Minibinder mutations against a Flavobacterium DUF4468 domain-containing protein

Target sequence: MKKYLLFLVFITLNSFAQNHHFKAERKEVFWQMAFKTSETDVPNLIDKNHTKITVNKEDNTGKGASLNCDCKGGGWYFEQSFDLSFSIELSEGKYQVTVYNIIFDGESEDNNNNRLENYVLRLGQNVFHPTEKNLKNLMCLETYFIKLFKTPAAESTEW

Starting binder, 65 residues: DFEEFLSQIDLRNEAAAEALFERAFGPDYRKIFPMFVRRDADGRLVYSPRGRKNLEYFYENDRDQ

Predicted starting complex, target first:
Amino acid sequence: MKKYLLFLVFITLNSFAQNHHFKAERKEVFWQMAFKTSETDVPNLIDKNHTKITVNKEDNTGKGASLNCDCKGGGWYFEQSFDLSFSIELSEGKYQVTVYNIIFDGESEDNNNNRLENYVLRLGQNVFHPTEKNLKNLMCLETYFIKLFKTPAAESTEW
Amino acid sequence: DFEEFLSQIDLRNEAAAEALFERAFGPDYRKIFPMFVRRDADGRLVYSPRGRKNLEYFYENDRDQ
Repeated sequence: MKKYLLFLVFITLNSFAQNHHFKAERKEVFWQMAFKTSETDVPNLIDKNHTKITVNKEDNTGKGASLNCDCKGGGWYFEQSFDLSFSIELSEGKYQVTVYNIIFDGESEDNNNNRLENYVLRLGQNVFHPTEKNLKNLMCLETYFIKLFKTPAAESTEW
Repeated sequence: DFEEFLSQIDLRNEAAAEALFERAFGPDYRKIFPMFVRRDADGRLVYSPRGRKNLEYFYENDRDQ
């Protein structure tokens, strides 16, 4: 048996996450990703990274308002501005960000019904739409979240 | 055809409009109904500000199939 074939299988098994770092629980969608870093002031670095992101350093929670991921071709809602909430969990040599309450609202005050889960989950389920369009939308959004939350010296973990 | 589906909706006949939405999206349509419509100050059913765009999205991507 060829050792390259075993290595290829091992590599492909490690890349199975099709929803990237998005998860669905109780019909709500959140994004969760861990980063390795030697930096000691991660909440302040995240707070400074984007003018529309604010961190509460007493509990390492935060909000983003009127964000735009510039994701094209995914559906009209991805072209709208959105709000989010997040939390930062610190540990030695790493941090984890959880992003939740992702709401596409533009400038209308009645947009609470435009939550991310309403577009990306099958109606009434904790199951993501299995379409390539939905996967591309989630990939674009994850790329944007990494830009928001990855500090300069951080490296994403492989999980 | 979304334009034809849209032309069948008459929000002045709420029971017929809800029946049409249920036929299109299934029994869970009530969870997304507020994304399409709202009540105006007179209590009449009208499209929400993004209601037509949301309706088009769900017609294209989440019909009861």

The starting binder set its helices 3 and 4 against a largely aromatic target patch of W76, Y77, N118 and Y119, with target L123 and H129 nearby. Nothing was measured: all structures and binding effects were computed predictions.

Step 1. M35→R/Y57→R replaced binder M35, which lay against target N113, N118 and Y119, and Y57, which touched target W76, Y77 and Y119. With these swapped in, the binder was predicted to be weaker than the start. It had no reliable pose, possibly because positive charges suited this uncharged patch poorly.

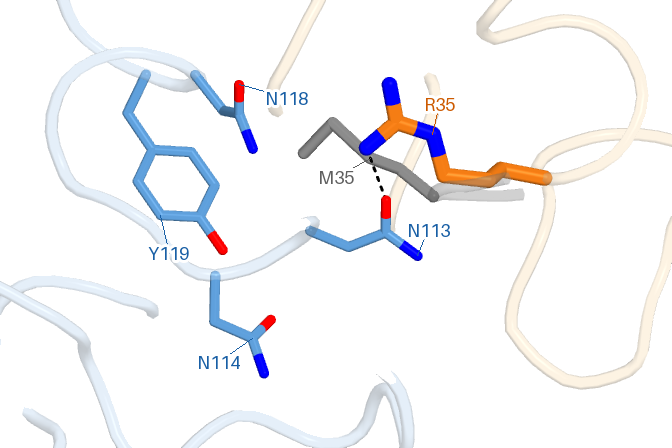
M35→R near target N113, N118 and Y119, with the old side chain gray, the new one orange and target residues blue. In every panel, a dashed line is a polar contact in that particular model; a bond that most other predictions lack is treated as absent in the text.

Step 2. K53→A/Y57→D changed two binder residues resting on target W76; Y57 also hydrogen-bonded to the target Y119 backbone. This binder underperformed the start in the prediction, and its placement was uncertain. Shortening both side chains together may have left W76 too exposed.

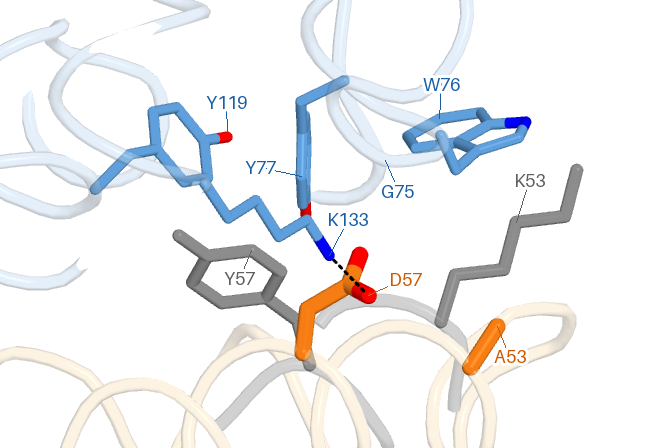
K53→A/Y57→D near target W76, Y77 and Y119.

Step 3. P34→M/R50→Y/F58→S altered P34, which grazed target N113; R50, which lay on target W76 and D105 and hydrogen-bonded to Q80; and F58, which covered target N118 and Y119. The set appeared to impair modelled binding, leaving no dependable pose. Losing the F58 ring was one plausible cause.

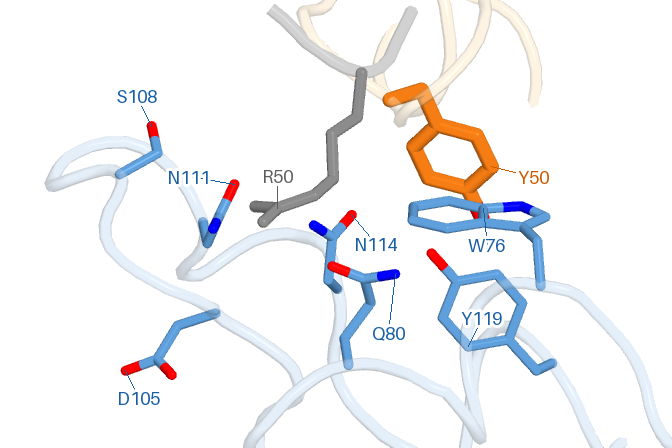
R50→Y overlaid on the earlier pose, near target W76, Q80 and D105.

Step 4. In Y29→F/N54→D, Y29 had only brushed target L123, while N54 touched target W76 and hydrogen-bonded to N114 and Y119. The pair was predicted to reduce affinity. No clear complex emerged; aspartate may have been a poor fit because it put a charge beside aromatic rings.

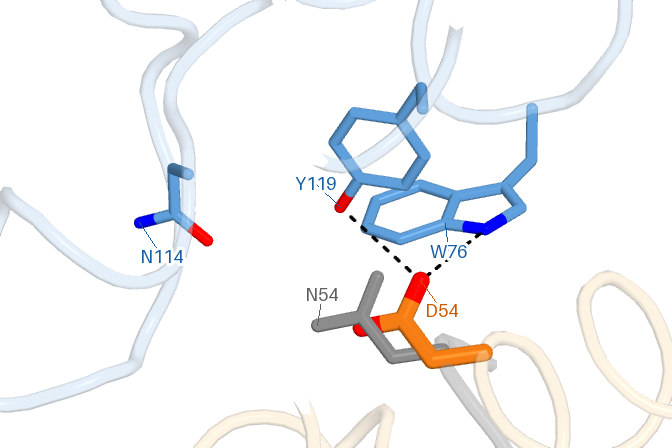
N54→D near target W76, N114 and Y119.

Step 5. M35→K/F58→L changed two binder residues that both sat on target N118 and Y119. Against the start, the computed advantage went to the start. The variant could not be placed reliably. As in step 1, a charge at 35 was a suspect, though the smaller side chain at 58 may also have mattered.

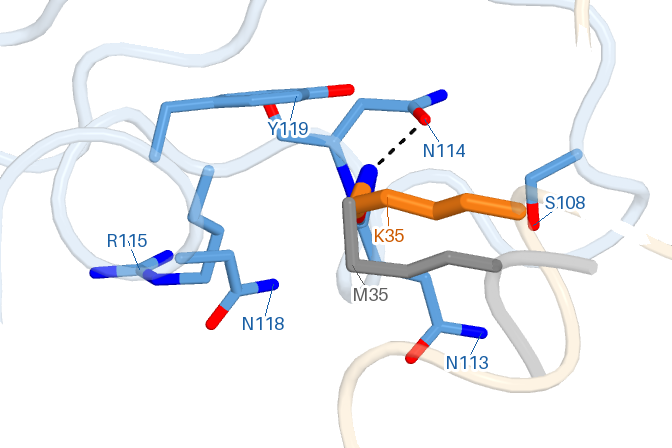
M35→K near target N113, N118 and Y119.

Step 6. P34→G/R50→H revisited the proline near target N113 and the arginine on target W76, D105 and Q80. The swap gave a stronger predicted binder and was carried forward. The pose shifted: the G34 backbone hydrogen-bonded to target N113, and H50 lay against target W76 while hydrogen-bonding to E107 through both side chain and backbone. Binder S48 and P49 also met E107, although K53 and N54 left W76 and N54 lost its bond to N114. The new grip on E107 probably outweighed those losses.

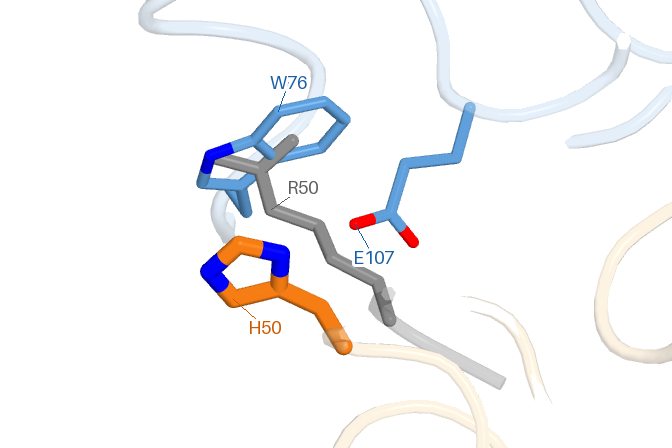
R50→H near target W76 and E107, with the old binder overlaid on the new pose.

Step 7. F25→L/I32→W/H50→P/D62→E involved F25 and I32, both on target L123; H50, on target W76 and E107; and D62, which hydrogen-bonded to target H129 and the L123 backbone. The resulting binder was predicted to fall far short of the best design so far, with no convincing pose. Proline cannot donate hydrogen bonds to E107, and tryptophan may have crowded L123.

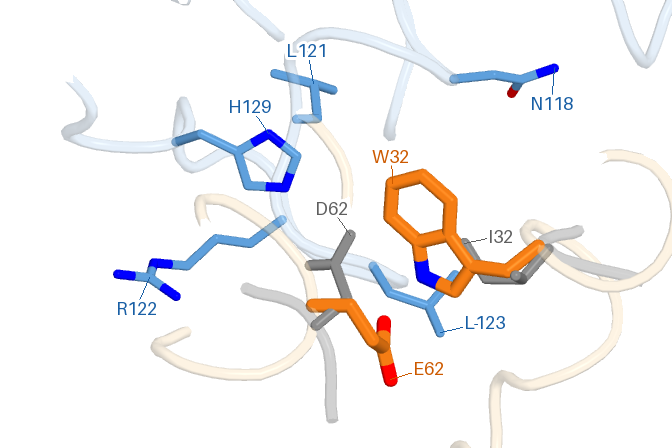
I32→W/D62→E overlaid on the earlier pose, near target N118, L123 and H129.

Step 8. Y29→M/M35→Y/N61→R replaced Y29 at the edge of target L123, M35 on target N118 and Y119, and N61, whose backbone hydrogen-bonded to target R122. In the model, these appeared to impair binding severely. Without a trustworthy pose, excess bulk at 35 or repulsion between R61 and target R122 remained guesses.

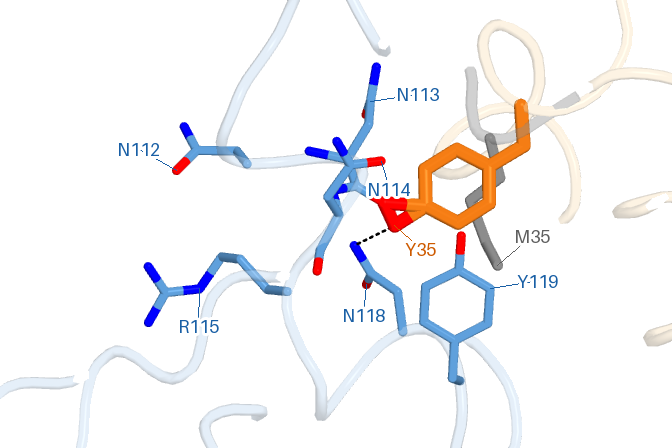
M35→Y near target N113, N118 and Y119.

Step 9. D28→R/F36→W/S48→D/Y57→F changed residues touching target L123, Y77 and E107, respectively, along with Y57, now hydrogen-bonded to target H129 and T131. The computed effect was a large drop in affinity, and the pose became uncertain. D48 may have repelled E107, while phenylalanine lacked the hydroxyl of Y57.

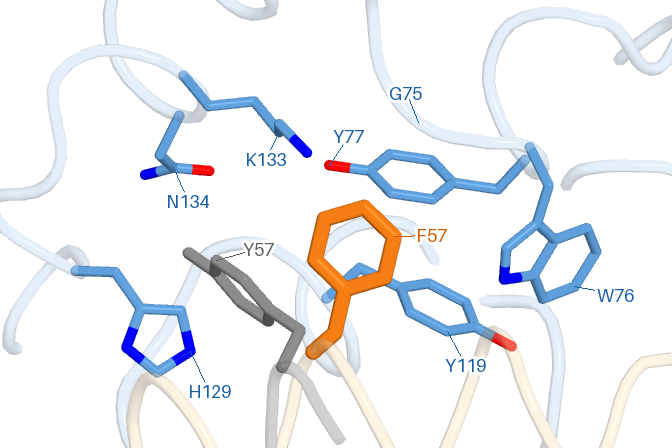
Y57→F near target Y119, H129 and K133.

Step 10. M35→I/S48→L/Y57→E/N61→Q altered M35 on target N118 and Y119, S48 hydrogen-bonded to target E107, Y57 on target H129, T131 and K133, and N61 by target R122. Against the best design so far, the predicted advantage went to the variant, which was kept. I35 nestled against target Y77, N113 and Y119, and L48 leaned on E107. E57 touched target G75 and hydrogen-bonded to the W76 backbone, while Q61 bonded to target H129 and the Y119 backbone. Binder G34 and D62 lost their bonds to N113 and L123. Q61 seemed to take over at H129 as position 57 turned toward W76, but no mutation could be credited alone.

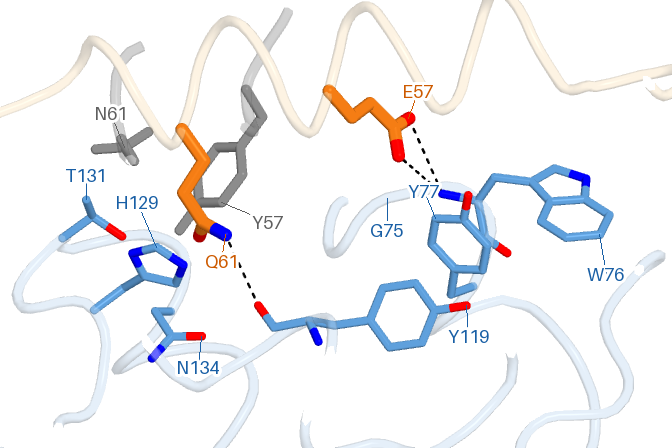
Y57→E/N61→Q near target G75, W76, Y119 and H129.

Step 11. D1→S/I35→L changed D1, which had no lasting target contact, and I35, on target Y77, N113 and Y119. This swap left a weaker predicted binder. L35 kept the same neighbors, S1 stayed clear, and binder Q65 gained a hydrogen bond to target H129, so the contacts did not explain the decline.

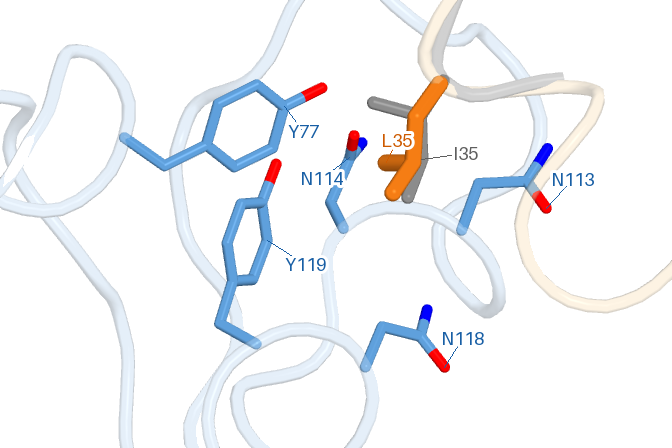
I35→L near target Y77, N113 and Y119.

Step 12. K31→R/P49→N/N54→S/E57→G replaced residues touching target L123, E107, Y77 and the G75–W76 backbone, respectively. This binder was computed to underperform the best design so far by a wide margin and had no settled pose. Glycine removed the side chain that reached W76 and may have loosened binder helix 4.

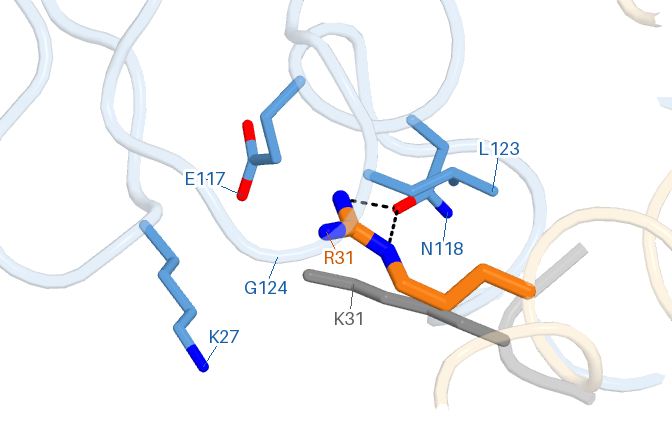
K31→R near target K27, N118 and L123.

Step 13. F25→Y/H50→K/K53→R/Q61→L changed F25 at the fringe of target L123, H50 and K53 on target W76, and Q61, hydrogen-bonded to target Y119 and H129. Predicted binding appeared to suffer greatly, and no credible pose was found. Leucine could not make the side-chain bonds of Q61, and lysine probably could not reproduce the histidine's fit between W76 and E107.

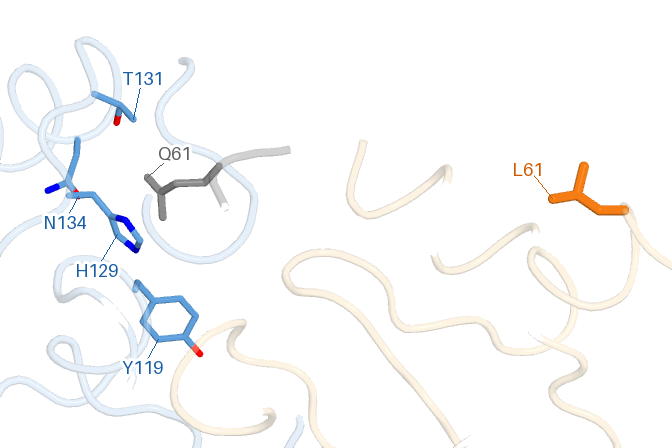
Q61→L overlaid on the earlier pose, near target Y119, H129 and T131.

Step 14. K31→E/H50→W/E57→P altered K31 on target L123, H50 on target W76 and E107, and E57 at the target W76 backbone. The change was strongly affinity-reducing in the prediction, with an unresolved pose. Proline likely disrupted binder helix 4, and tryptophan may have been too large at 50.

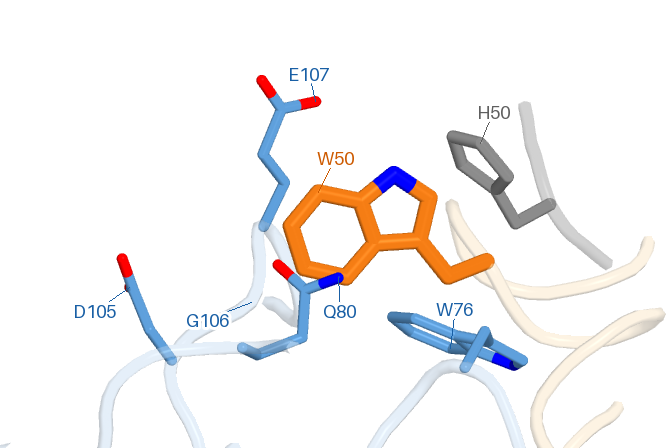
H50→W near target W76, D105 and E107.

Step 15. I32→V/D62→Y/Q65→D changed I32, on target N118 and L123, and two residues then without stable target contacts. The modelled comparison with the best design so far favored the variant, and it was carried forward. V32 kept the same neighbors. Y62 lay on target H129 and hydrogen-bonded to the L123 backbone, while D65 formed a salt bridge with target R122, bonded to H129 and touched P130. Binder Q61 traded its H129 bond for contact with target T131, and the G34 backbone bonded to target S108. The gain probably came from the binder's C-terminal end engaging this target loop.

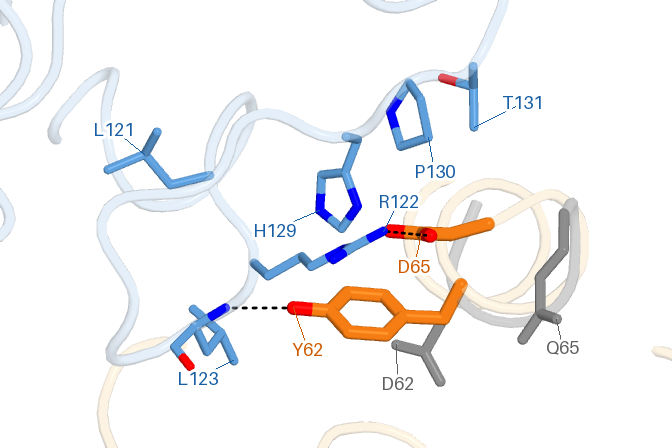
D62→Y/Q65→D near target R122, L123, H129 and P130.

Step 16. F25→W/D28→W/G34→S replaced F25, which skimmed target L123, D28, which rested on it, and G34, bonded to target S108. With these in place, the binder was expected to be weaker. W28 covered target L123 and G124, W25 made no lasting contact, and the S34 backbone bonded to target N113 instead. Despite some new contacts, binder V32, I35 and K53 came away from target N118, Y77 and W76, suggesting a poorer fit at the center.

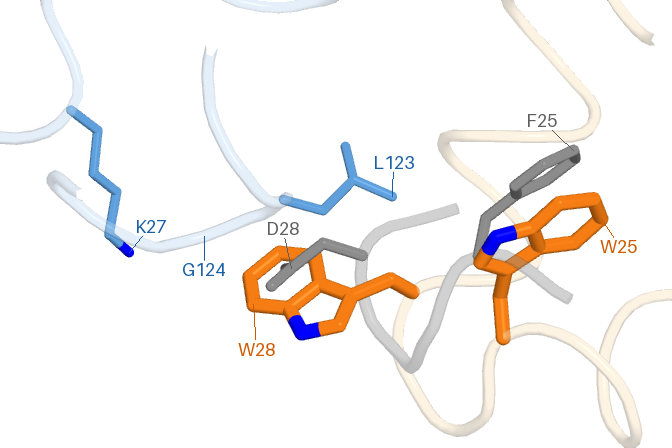
F25→W/D28→W near target K27, L123 and G124.

Step 17. D28→N/E57→D changed D28 on target L123 and E57, which touched target G75 and bonded to the W76 backbone. This binder roughly matched the best design so far in predicted binding and was not kept. N28 stayed on L123, and D57 retained the backbone bond while adding a salt bridge to target K133. Binder K53 and N54 slipped off W76, perhaps cancelling that gain. Aspartate at 57 was thus tolerated here, unlike in step 2, where it accompanied K53→A in the starting binder.

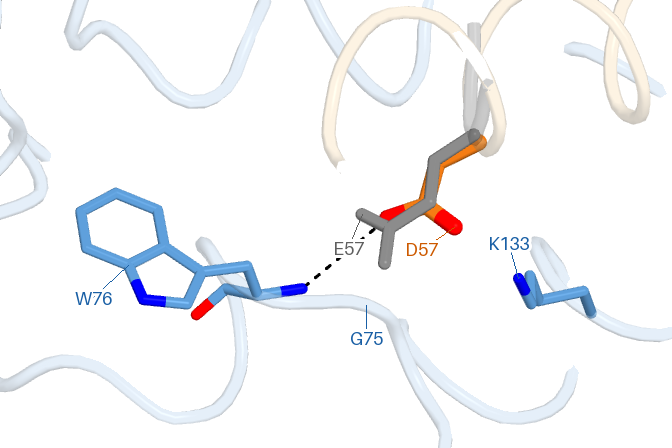
E57→D near target G75, W76 and K133.

Step 18. R30→S/G51→Q/N54→Y/D65→E involved R30 and G51, marginally touching target N113 and E107; N54, on target W76 and Y77; and D65, paired with target R122. These appeared to impair computed binding heavily, leaving the pose in doubt. E65 preserved the charge, so added bulk at 51 and 54 seemed the likelier cause.

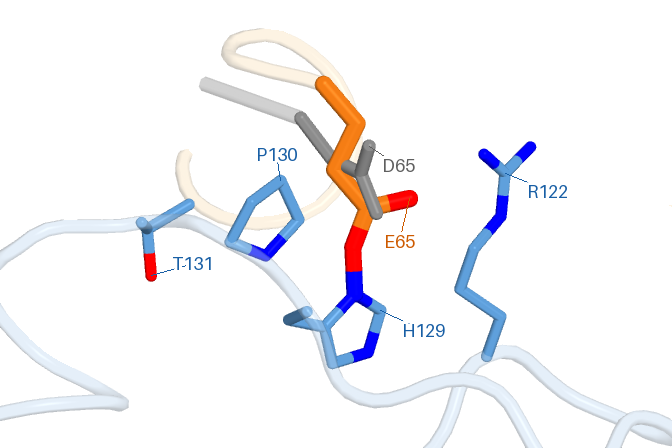
D65→E near target R122, H129 and P130.

Step 19. F33→M/L48→M/K53→P changed F33 at the margin of target N113, L48 on target E107 and K53 on target W76. The variant was predicted to lose much affinity and could not be positioned with confidence. Proline may have distorted binder helix 4 beside W76.

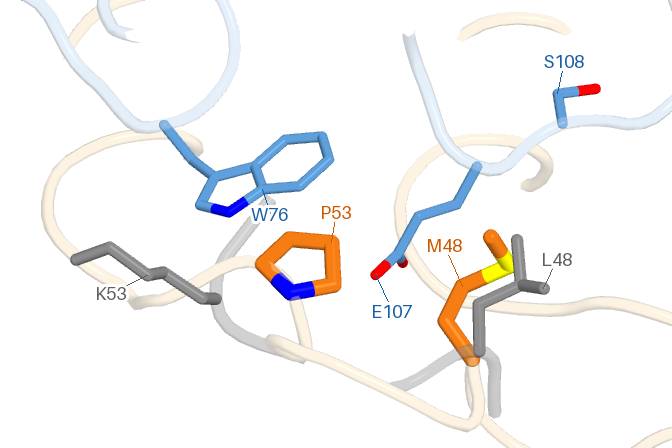
L48→M/K53→P overlaid on the earlier pose, near target W76, E107 and S108.

The best design overall came from step 15 and combined the mutations of steps 6, 10 and 15. It was predicted to bind far better than the start, with a confidently modelled interface.

Final binder: DFEEFLSQIDLRNEAAAEALFERAFGPDYRKVFGIFVRRDADGRLVYLPHGRKNLEEFYEQYRDD

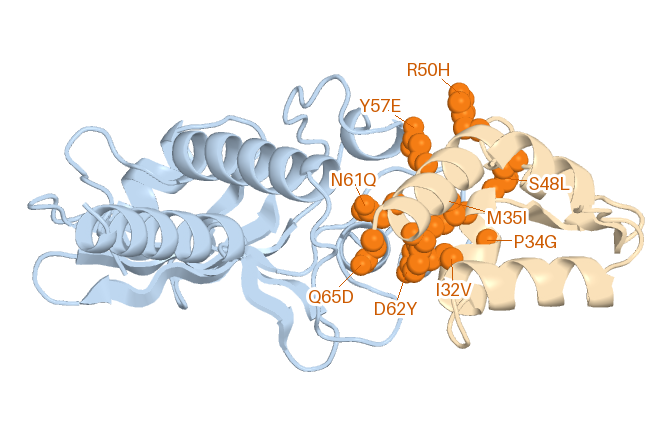
The whole final complex, with the target pale blue, the binder pale orange and side chains differing from the start as orange spheres.

The predictions favored a binder that covered the target's aromatic center and held the loops on either side. At the center, they favored isoleucine at binder 35 against target Y77, N113 and Y119, F58 on N118 and Y119, and K53 and N54 on W76, with V32 and D28 against L123. Position 57 took either acidic residue, bonded to the target W76 backbone. On one flank, the preferred arrangement was H50 between target W76 and E107, supported by L48, P49 and the G34 backbone at target S108. On the other, it was hydrogen-bonding Q61 at target Y119 and T131, aromatic Y62 on H129 and acidic D65 at R122.

The predictions disfavored variants with a charge or an aromatic ring at binder 35, replacements for H50, N54 or F58, an acid at 48 beside target E107, and proline or newly introduced glycine in helix 4. Because every mutation was tried alongside others, these preferences were inferred from combinations and remained tentative for any single position.